Client: The target is a GCN5-related N-acetyltransferase from Chthoniobacter flavus: MLTMRSAAEHEVPTLHRLGLSSFQNRDRFDWGWTEEYLQYLLSTSSGFLHVAEVAGEPQIVGLHCGVWNYPECREDQCRFYWLYIDSRFRRRGIGTQLIQYSLARAAERGKRSAIVGIWGSDEPARQVVEHLGFQQVETLNLMRLTLD

The starting minibinder is: SYNDFIPMVEFLKWLVKKAVKDEKLRKILLANLDKLSKILKKARAKPKFSAELDKAAEKVVKDIADNARKGGEPVVLKHLRKIFGPFYKEAFKN

Predicted complex (target, then binder):
């Protein structure tokens, strides 16, 4: 039986460990993937950290987090950050169900849309959000000039 | 971007309130984070990039980092470096 809910504060160390393997090759996720930031998301009315759990081991098999208010977004838009599903539980629709759970909570808060950033190389994540009806609106280009 | 930095300053304020026990240091860090927030919001509001405001922001980040290091607050310094280090490298040169 799959259950979805907000995380409890005491679960933060476990959730942090679960997500570490997901972003090791993506430097930008390193800025916020800390126990302190996850605690912040649980402590502020603007943050969320949702989990999917099953009976048995492991109990928590997925997480989804973000913020209901983001300065770059309109007041009726929310921003989704990270989705992680335990590798043994992938391709079972859990990621879709977690995002749907978060979207339902967003609707309860008067949100009319959600924004998510997807890495161009992350085809599984793209397929999930496109299946849910997300449409690409922007492409971000990262550019560097080395001085010396 | 400035849009990303502004909510991260709110997180840093929360972190300082939770983690910094020395009242004098906590007040200094919070005042500097408020100053940083004001500079970042002003820079975001301008129609064009302002090198003056951007350098002012970097100087305040450096002041926060210096105070966190001197006061023995490595968790605060860690998050400052993660958030601002790639963009304000001079703030973290010691």
């Amino acid at each position: 039986m799959l259950t979805m809910r907000s995380a409890a504060e005491h679960e933060v160390p476990t959730l942090h460990r679960l997500g570490l393997s997901s972003f090791q090759n993506r430097d930008r996720f390193d800025w916020g993937w800390t126990e302190e930031y996850l605690q912040y998301l649980l402590s502020t009315s603007s943050g969320f950290l949702h989990v999917a759990e099953v009976a048995g081991e492991p109990q928590i098999v997925g997480l989804h987090c973000g913020v209901w208010n983001y300065p770059e977004c309109r007041e009726d838009q929310c921003r989704f950050y990270w989705l992680y599903i335990d590798s043994r539980f992938r391709r079972r629709g859990i990621g879709t169900q977690l995002i749907q759970y978060s979207l339902a909570r967003a609707a309860e808060r008067g949100k009319r849309s959600a924004i998510v950033g997807i890495w161009g190389s992350d085809e599984p994540a793209r397929q999930v959000v496109e299946h849910l009806g997300f449409q690409q609106v922007e492409t971000l280009n990262l550019m560097r000039l080395t001085l010396d | 971007s400035y849009n990303d930095f502004i909510p991260m300053v709110e997180f840093l304020k929360w972190l300082v309130k939770k983690a910094v026990k020395d009242e004098k240091l906590r007040k200094i860090l919070l005042a500097n984070l408020d100053k940083l927030s004001k500079i970042l919001k002003k820079a975001r509001a301008k129609p064009k990039f302002s090198a003056e405001l951007d350098k002012a922001a970097e100087k305040v980040v450096k002041d926060i980092a210096d105070n966190a290091r001197k006061g023995g607050e490595p968790v605060v310094l860690k998050h400052l470096r993660k958030i601002f280090g790639p963009f304000y490298k001079e703030a973290f040169k010691n």

Consultant: All the structures and outcomes here are computed, and none has been measured in an experiment.

Client: How would you describe the impact of the binder mutations L15P and K78F on binding?

Consultant: Strongly negative, most likely, with no reliable binding pose predicted. In the starting design, L15 in helix 1 packs against the target's E36, and K78 in helix 4 forms a salt bridge with it. Phenylalanine cannot make that bridge and proline tends to break helices, though the two effects are not separated. The starting design remains our template for the next step.

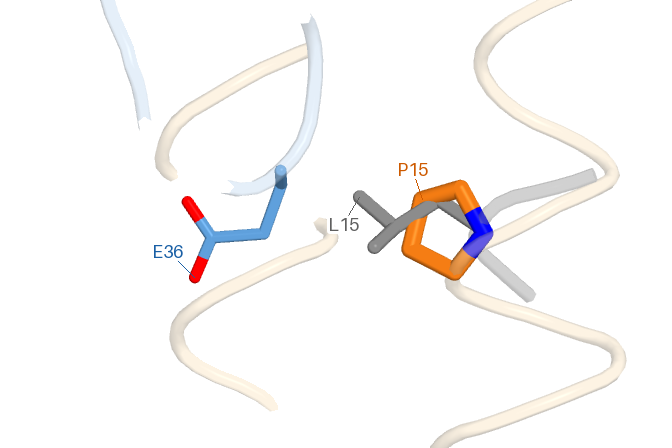
L15P overlaid on the starting pose near the target's E36, with the old side chain gray, the new one orange and target residues blue. Each close-up shows one of several predicted models, with close polar atoms joined by dashes; only those that persist from model to model count as bonds in the text.

Client: Would swapping the template for the E10Y, K78T variant improve our hit against the target?

Consultant: Yes, a predicted improvement, and it becomes the template. In helix 1, E10 only grazes the target's Y40, whereas Y10 packs against the target's P71 and E72 and hydrogen bonds to E72. The binder's K41 also gains a salt bridge to E72. Replacing an acid with a hydrogen bond donor plausibly suits this acidic loop, though both mutations may contribute. T78 has no consistent target contact, so the old bridge to E36 seems dispensable.

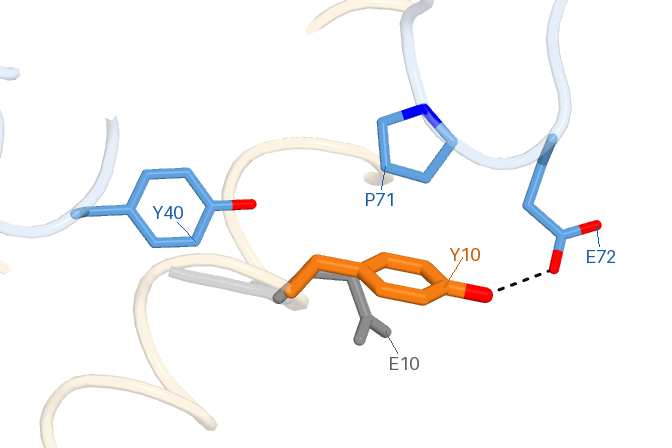
E10Y with the target's Y40, P71 and E72.

Client: Would P7I with F11R help or hurt the interaction?

Consultant: Hurt, badly, by prediction: no dependable pose emerges, so we keep the template. In helix 1, P7 rests on the target's Y70 and P71, and F11 lies against its E36, Y37 and Y40. Arginine probably fits that largely aromatic patch poorly, but P7I may share the blame.

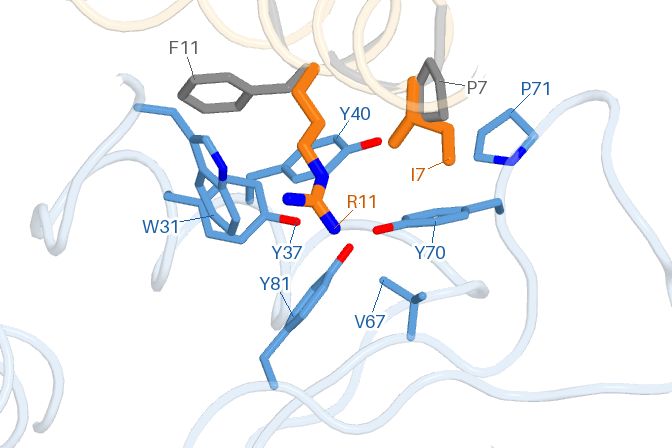
F11R and P7I overlaid on the template's pose, with target residues including Y37, Y40, Y70 and P71.

Client: Is the P7H, K82W variant predicted to strengthen or weaken binding?

Consultant: Predicted to strengthen it, so both mutations carry forward. H7 keeps proline's contact with the target's P71, adds packing on Y81 and hydrogen bonds to Y37. A polar ring seems well suited to these tyrosines. The binder's D4 also gains a hydrogen bond to Y81. In helix 4, W82 lies against the target's G32 and T34, where lysine touches W31 and T34. This step alone cannot apportion the credit.

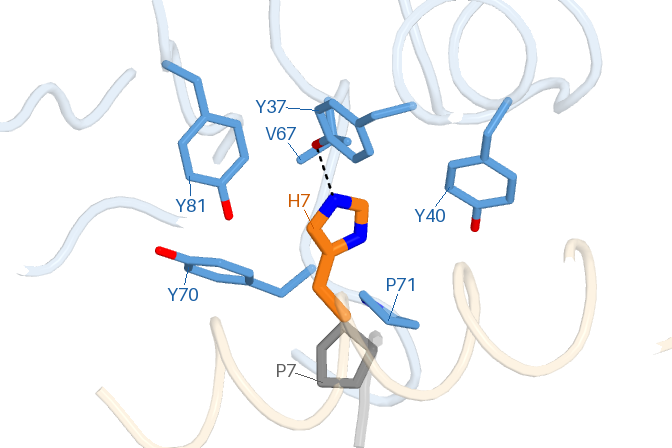
P7H with target residues including Y37, P71 and Y81.

Client: What impact does Y10D have on binding?

Consultant: A very negative one, most likely. The model cannot place this variant with confidence, and the template stays. Aspartate removes the ring that packs against the target's P71 and E72, and puts a short, negatively charged side chain near E72. Lost packing and repulsion together are a plausible cause.

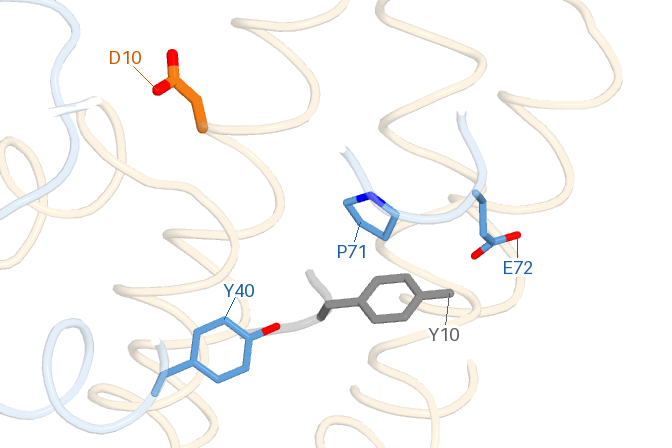
Y10D overlaid on the template's pose, with the target's Y40, P71 and E72.

Client: Would switching to the F11R, F87H variant improve our hit?

Consultant: No, a major predicted setback, with no trustworthy pose, so we do not switch. F11 again gives up its ring beside the target's Y37 and Y40, while F87 in helix 4, which packs against the target's F29, becomes more polar. Both variants containing F11R fare badly, which casts suspicion on it without isolating it.

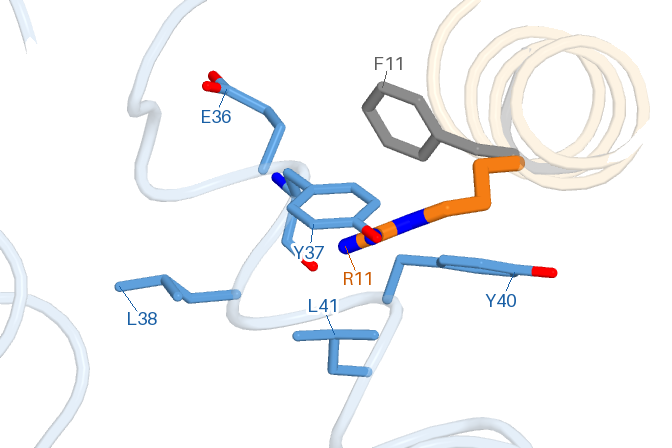
F11R overlaid on the template's pose, with target residues including E36, Y37 and Y40.

Client: Would K18I with P86G help or hurt?

Consultant: Hurt, and heavily, the prediction says. The pose becomes uncertain and the template stands. K18 in helix 1 hydrogen bonds to the target's Q39, which isoleucine's side chain cannot do. P86 in helix 4 sits against the target's F29, and glycine offers no side chain in its place. Either loss could matter.

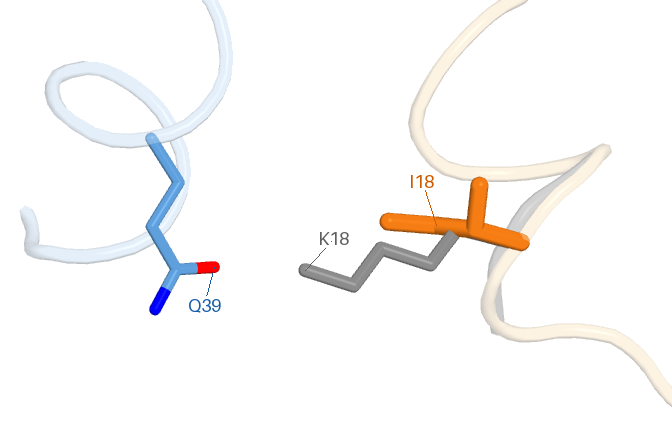
K18I overlaid on the template's pose, with the target's Q39.

Client: Are N3F and K18N together predicted to strengthen or weaken binding?

Consultant: Predicted to weaken it sharply, leaving no credible pose, so neither is kept. N3, near the start of helix 1, packs against the target's Y70, where phenylalanine may be too bulky. Asparagine at 18 can hydrogen bond but may not reach the target's Q39. Both K18 replacements come with another mutation, so lysine's own importance stays uncertain.

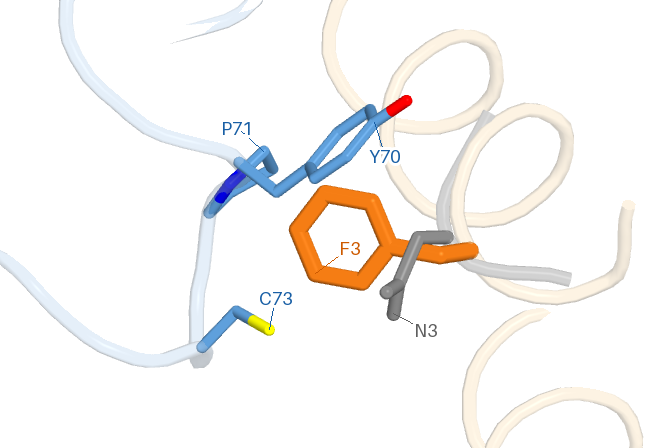
N3F overlaid on the template's pose, with the target's Y70, P71 and C73.

Client: How would you describe the impact of D4N with S37E?

Consultant: Severely negative, most likely: no convincing complex is predicted, and we retain the template. D4 packs against the target's W31 and Y70, hydrogen bonds to Y70 and Y81, and forms a salt bridge with R79. Asparagine lacks the charge for that bridge. S37 in helix 2 just brushes the target's E72, so glutamate there could add repulsion.

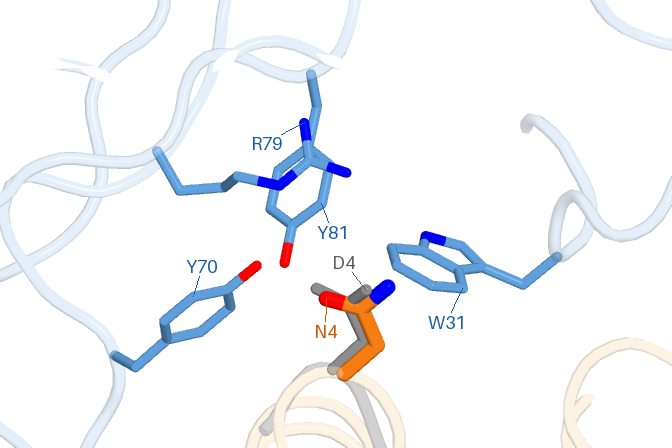
D4N overlaid on the template's pose, with the target's W31, Y70, R79 and Y81.

Client: Would trading the template for the Y10H variant improve our hit?

Consultant: No, it is predicted to be a lateral change, so Y10 stays. Like tyrosine, histidine packs against the target's P71 and E72 and hydrogen bonds to E72, so the smaller ring appears to do the same job. The binder's R44 picks up a hydrogen bond to the E72 backbone, without evident benefit.

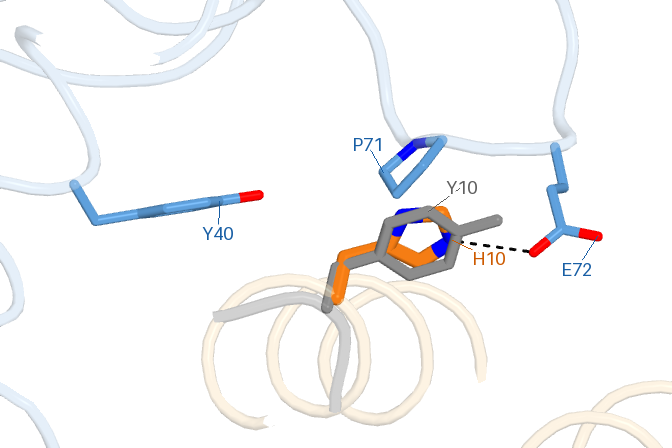
Y10H with the target's Y40, P71 and E72.

Client: Would F11W with K41G help or hurt the interaction?

Consultant: It is expected to hurt a great deal. No reliable pose is found, and the template is unchanged. Tryptophan keeps position 11 aromatic but may crowd the target's E36, Y37 and Y40. Glycine at 41 removes packing and a salt bridge with the target's E72, and could loosen the binder's helix 2.

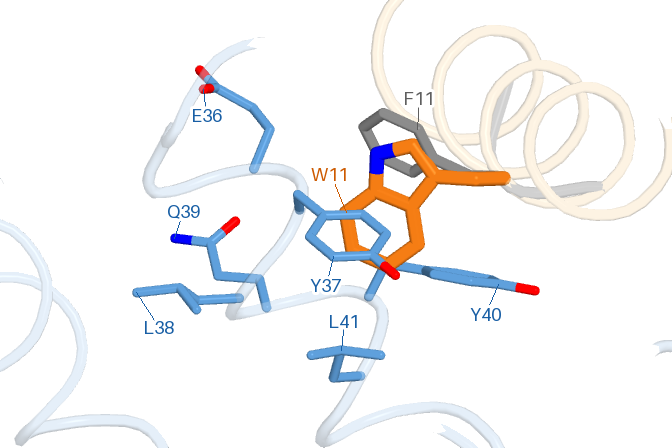
F11W overlaid on the template's pose, with target residues including E36, Y37 and Y40.

Client: Is Y10W predicted to strengthen or weaken binding?

Consultant: Predicted to weaken it greatly, so we keep tyrosine. W10 still packs against the target's P71 but loses both the packing and the hydrogen bond with E72. The binder's H7 gains contact with the target's Y40. The larger ring may fit awkwardly, though the contacts do not fully explain so large a drop.

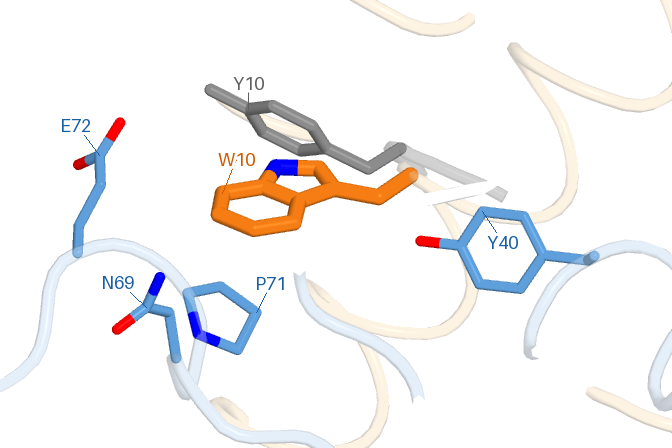
Y10W with the target's Y40, N69, P71 and E72.

Client: What is the impact of A57M with H79N?

Consultant: Positive, most likely, and this becomes the template. In helix 4, H79 hydrogen bonds to the target's T34 and packs against T34 and E36. N79 keeps the T34 contacts and trades the E36 packing for a hydrogen bond, which plausibly suits that carboxylate better. Position 57 in helix 3 has no consistent target contact as either residue, but an indirect contribution from methionine remains possible.

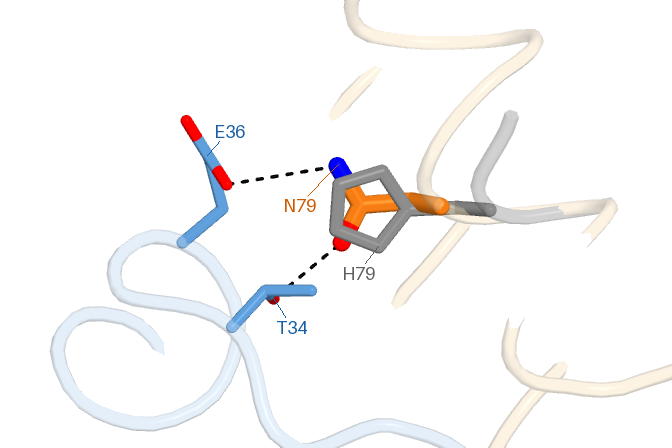
H79N with the target's T34 and E36.

Client: Would moving to the Y10I, K41H variant improve our hit?

Consultant: No, the predicted move is sideways, and the template stays. I10 only skims the target's Y40 and P71, losing tyrosine's hydrogen bond to E72. H41 replaces lysine's salt bridge to E72 with a hydrogen bond and packing, and the binder's R44 gains contacts there too. These may compensate, so a hydrogen bond from position 10 does not look essential.

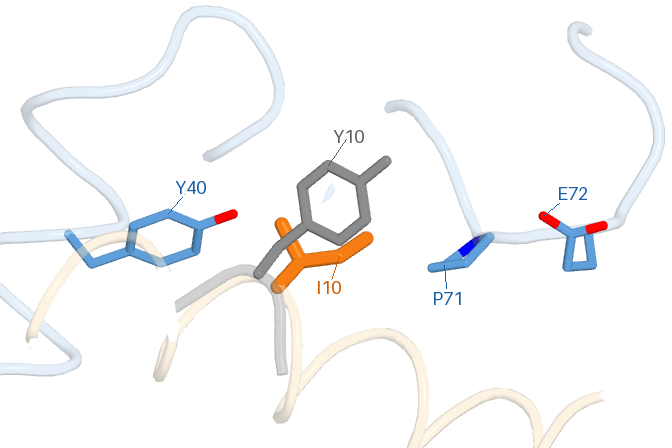
Y10I with the target's Y40, P71 and E72.

Client: Would W82K help or hurt?

Consultant: Help, according to the prediction, and we adopt it. W82 at this point packs only against the target's T34. The restored lysine keeps that contact and adds a salt bridge to the target's D30 and a backbone-to-backbone hydrogen bond with G32. Positive charge seems to suit this loop better than bulk. That also suggests P7H drives the earlier gain from the P7H, K82W pair.

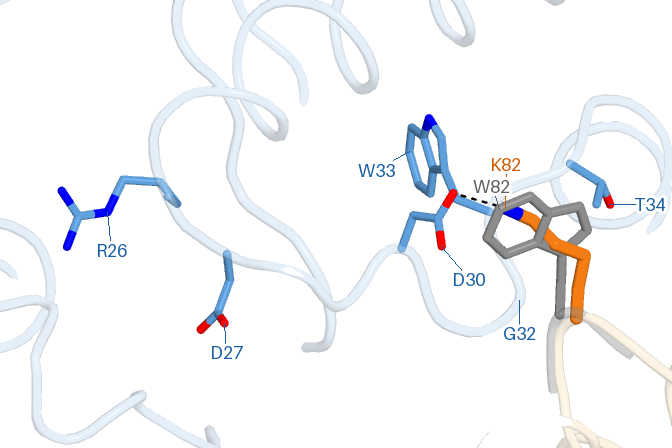
W82K with target residues including D30, G32 and T34.

Client: Is the M8E, I83Y variant predicted to strengthen or weaken binding?

Consultant: Predicted to weaken it drastically, with no dependable pose, so both are dropped. M8 in helix 1 packs against the target's W31 and Y37, while I83 in helix 4 packs against W31 and makes a backbone hydrogen bond to it. Glutamate would put charge against those rings, and tyrosine may overfill the space. Either could be responsible.

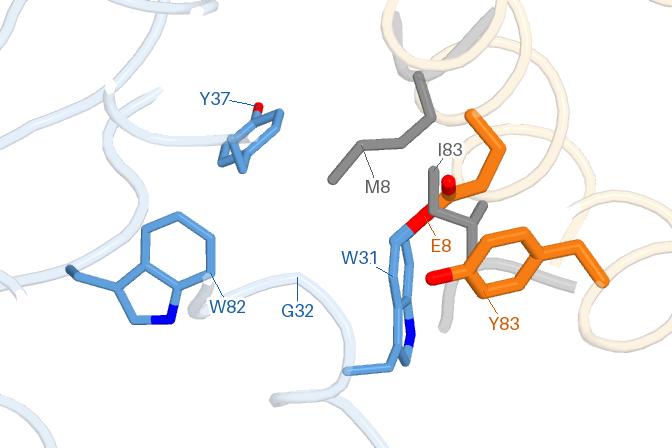
M8E and I83Y with the target's W31, G32, Y37 and W82.

Client: Which design comes out best overall?

Consultant: The template after W82K, which has a confidently modelled interface and is predicted to be far better than the start. It carries P7H, E10Y, A57M, K78T and H79N: SYNDFIHMVYFLKWLVKKAVKDEKLRKILLANLDKLSKILKKARAKPKFSAELDKAMEKVVKDIADNARKGGEPVVLTNLRKIFGPFYKEAFKN

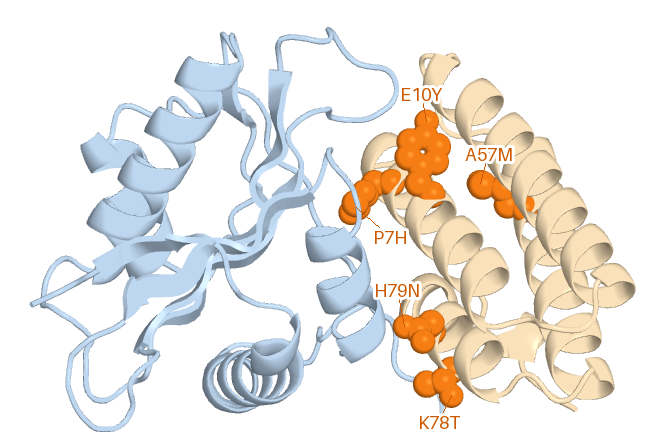
The final complex, with the target pale blue, the binder pale orange and side chains that differ from the start as orange spheres.

Client: So what does this target want from a binder?

Consultant: The predictions favor an interface carried by helices 1 and 4. Its nonpolar part uses the binder's M8 and I83 against the target's W31, F11 against Y37 and Y40, W14 against Q39, Y40 and S43, L15 and V75 against E36, and P86 and F87 against F29.

Around that, they favor matched polar partners: the binder's D4 for the target's R79, H7 for Y37, N79 for T34 and E36, K82 for D30, and K41 in helix 2 for E72. Position 10 does comparably well with tyrosine or histidine, or with isoleucine alongside H41, and position 78 needs no salt bridge.

The clearest things to avoid, as single mutations show, are aspartate or tryptophan at 10 and tryptophan in place of K82. Paired mutations give less certain warnings against charge at 8 or 11, larger rings at 11 or 83, proline at 15, glycine at 41 or 86, an acid at 37, and losing D4 or K18.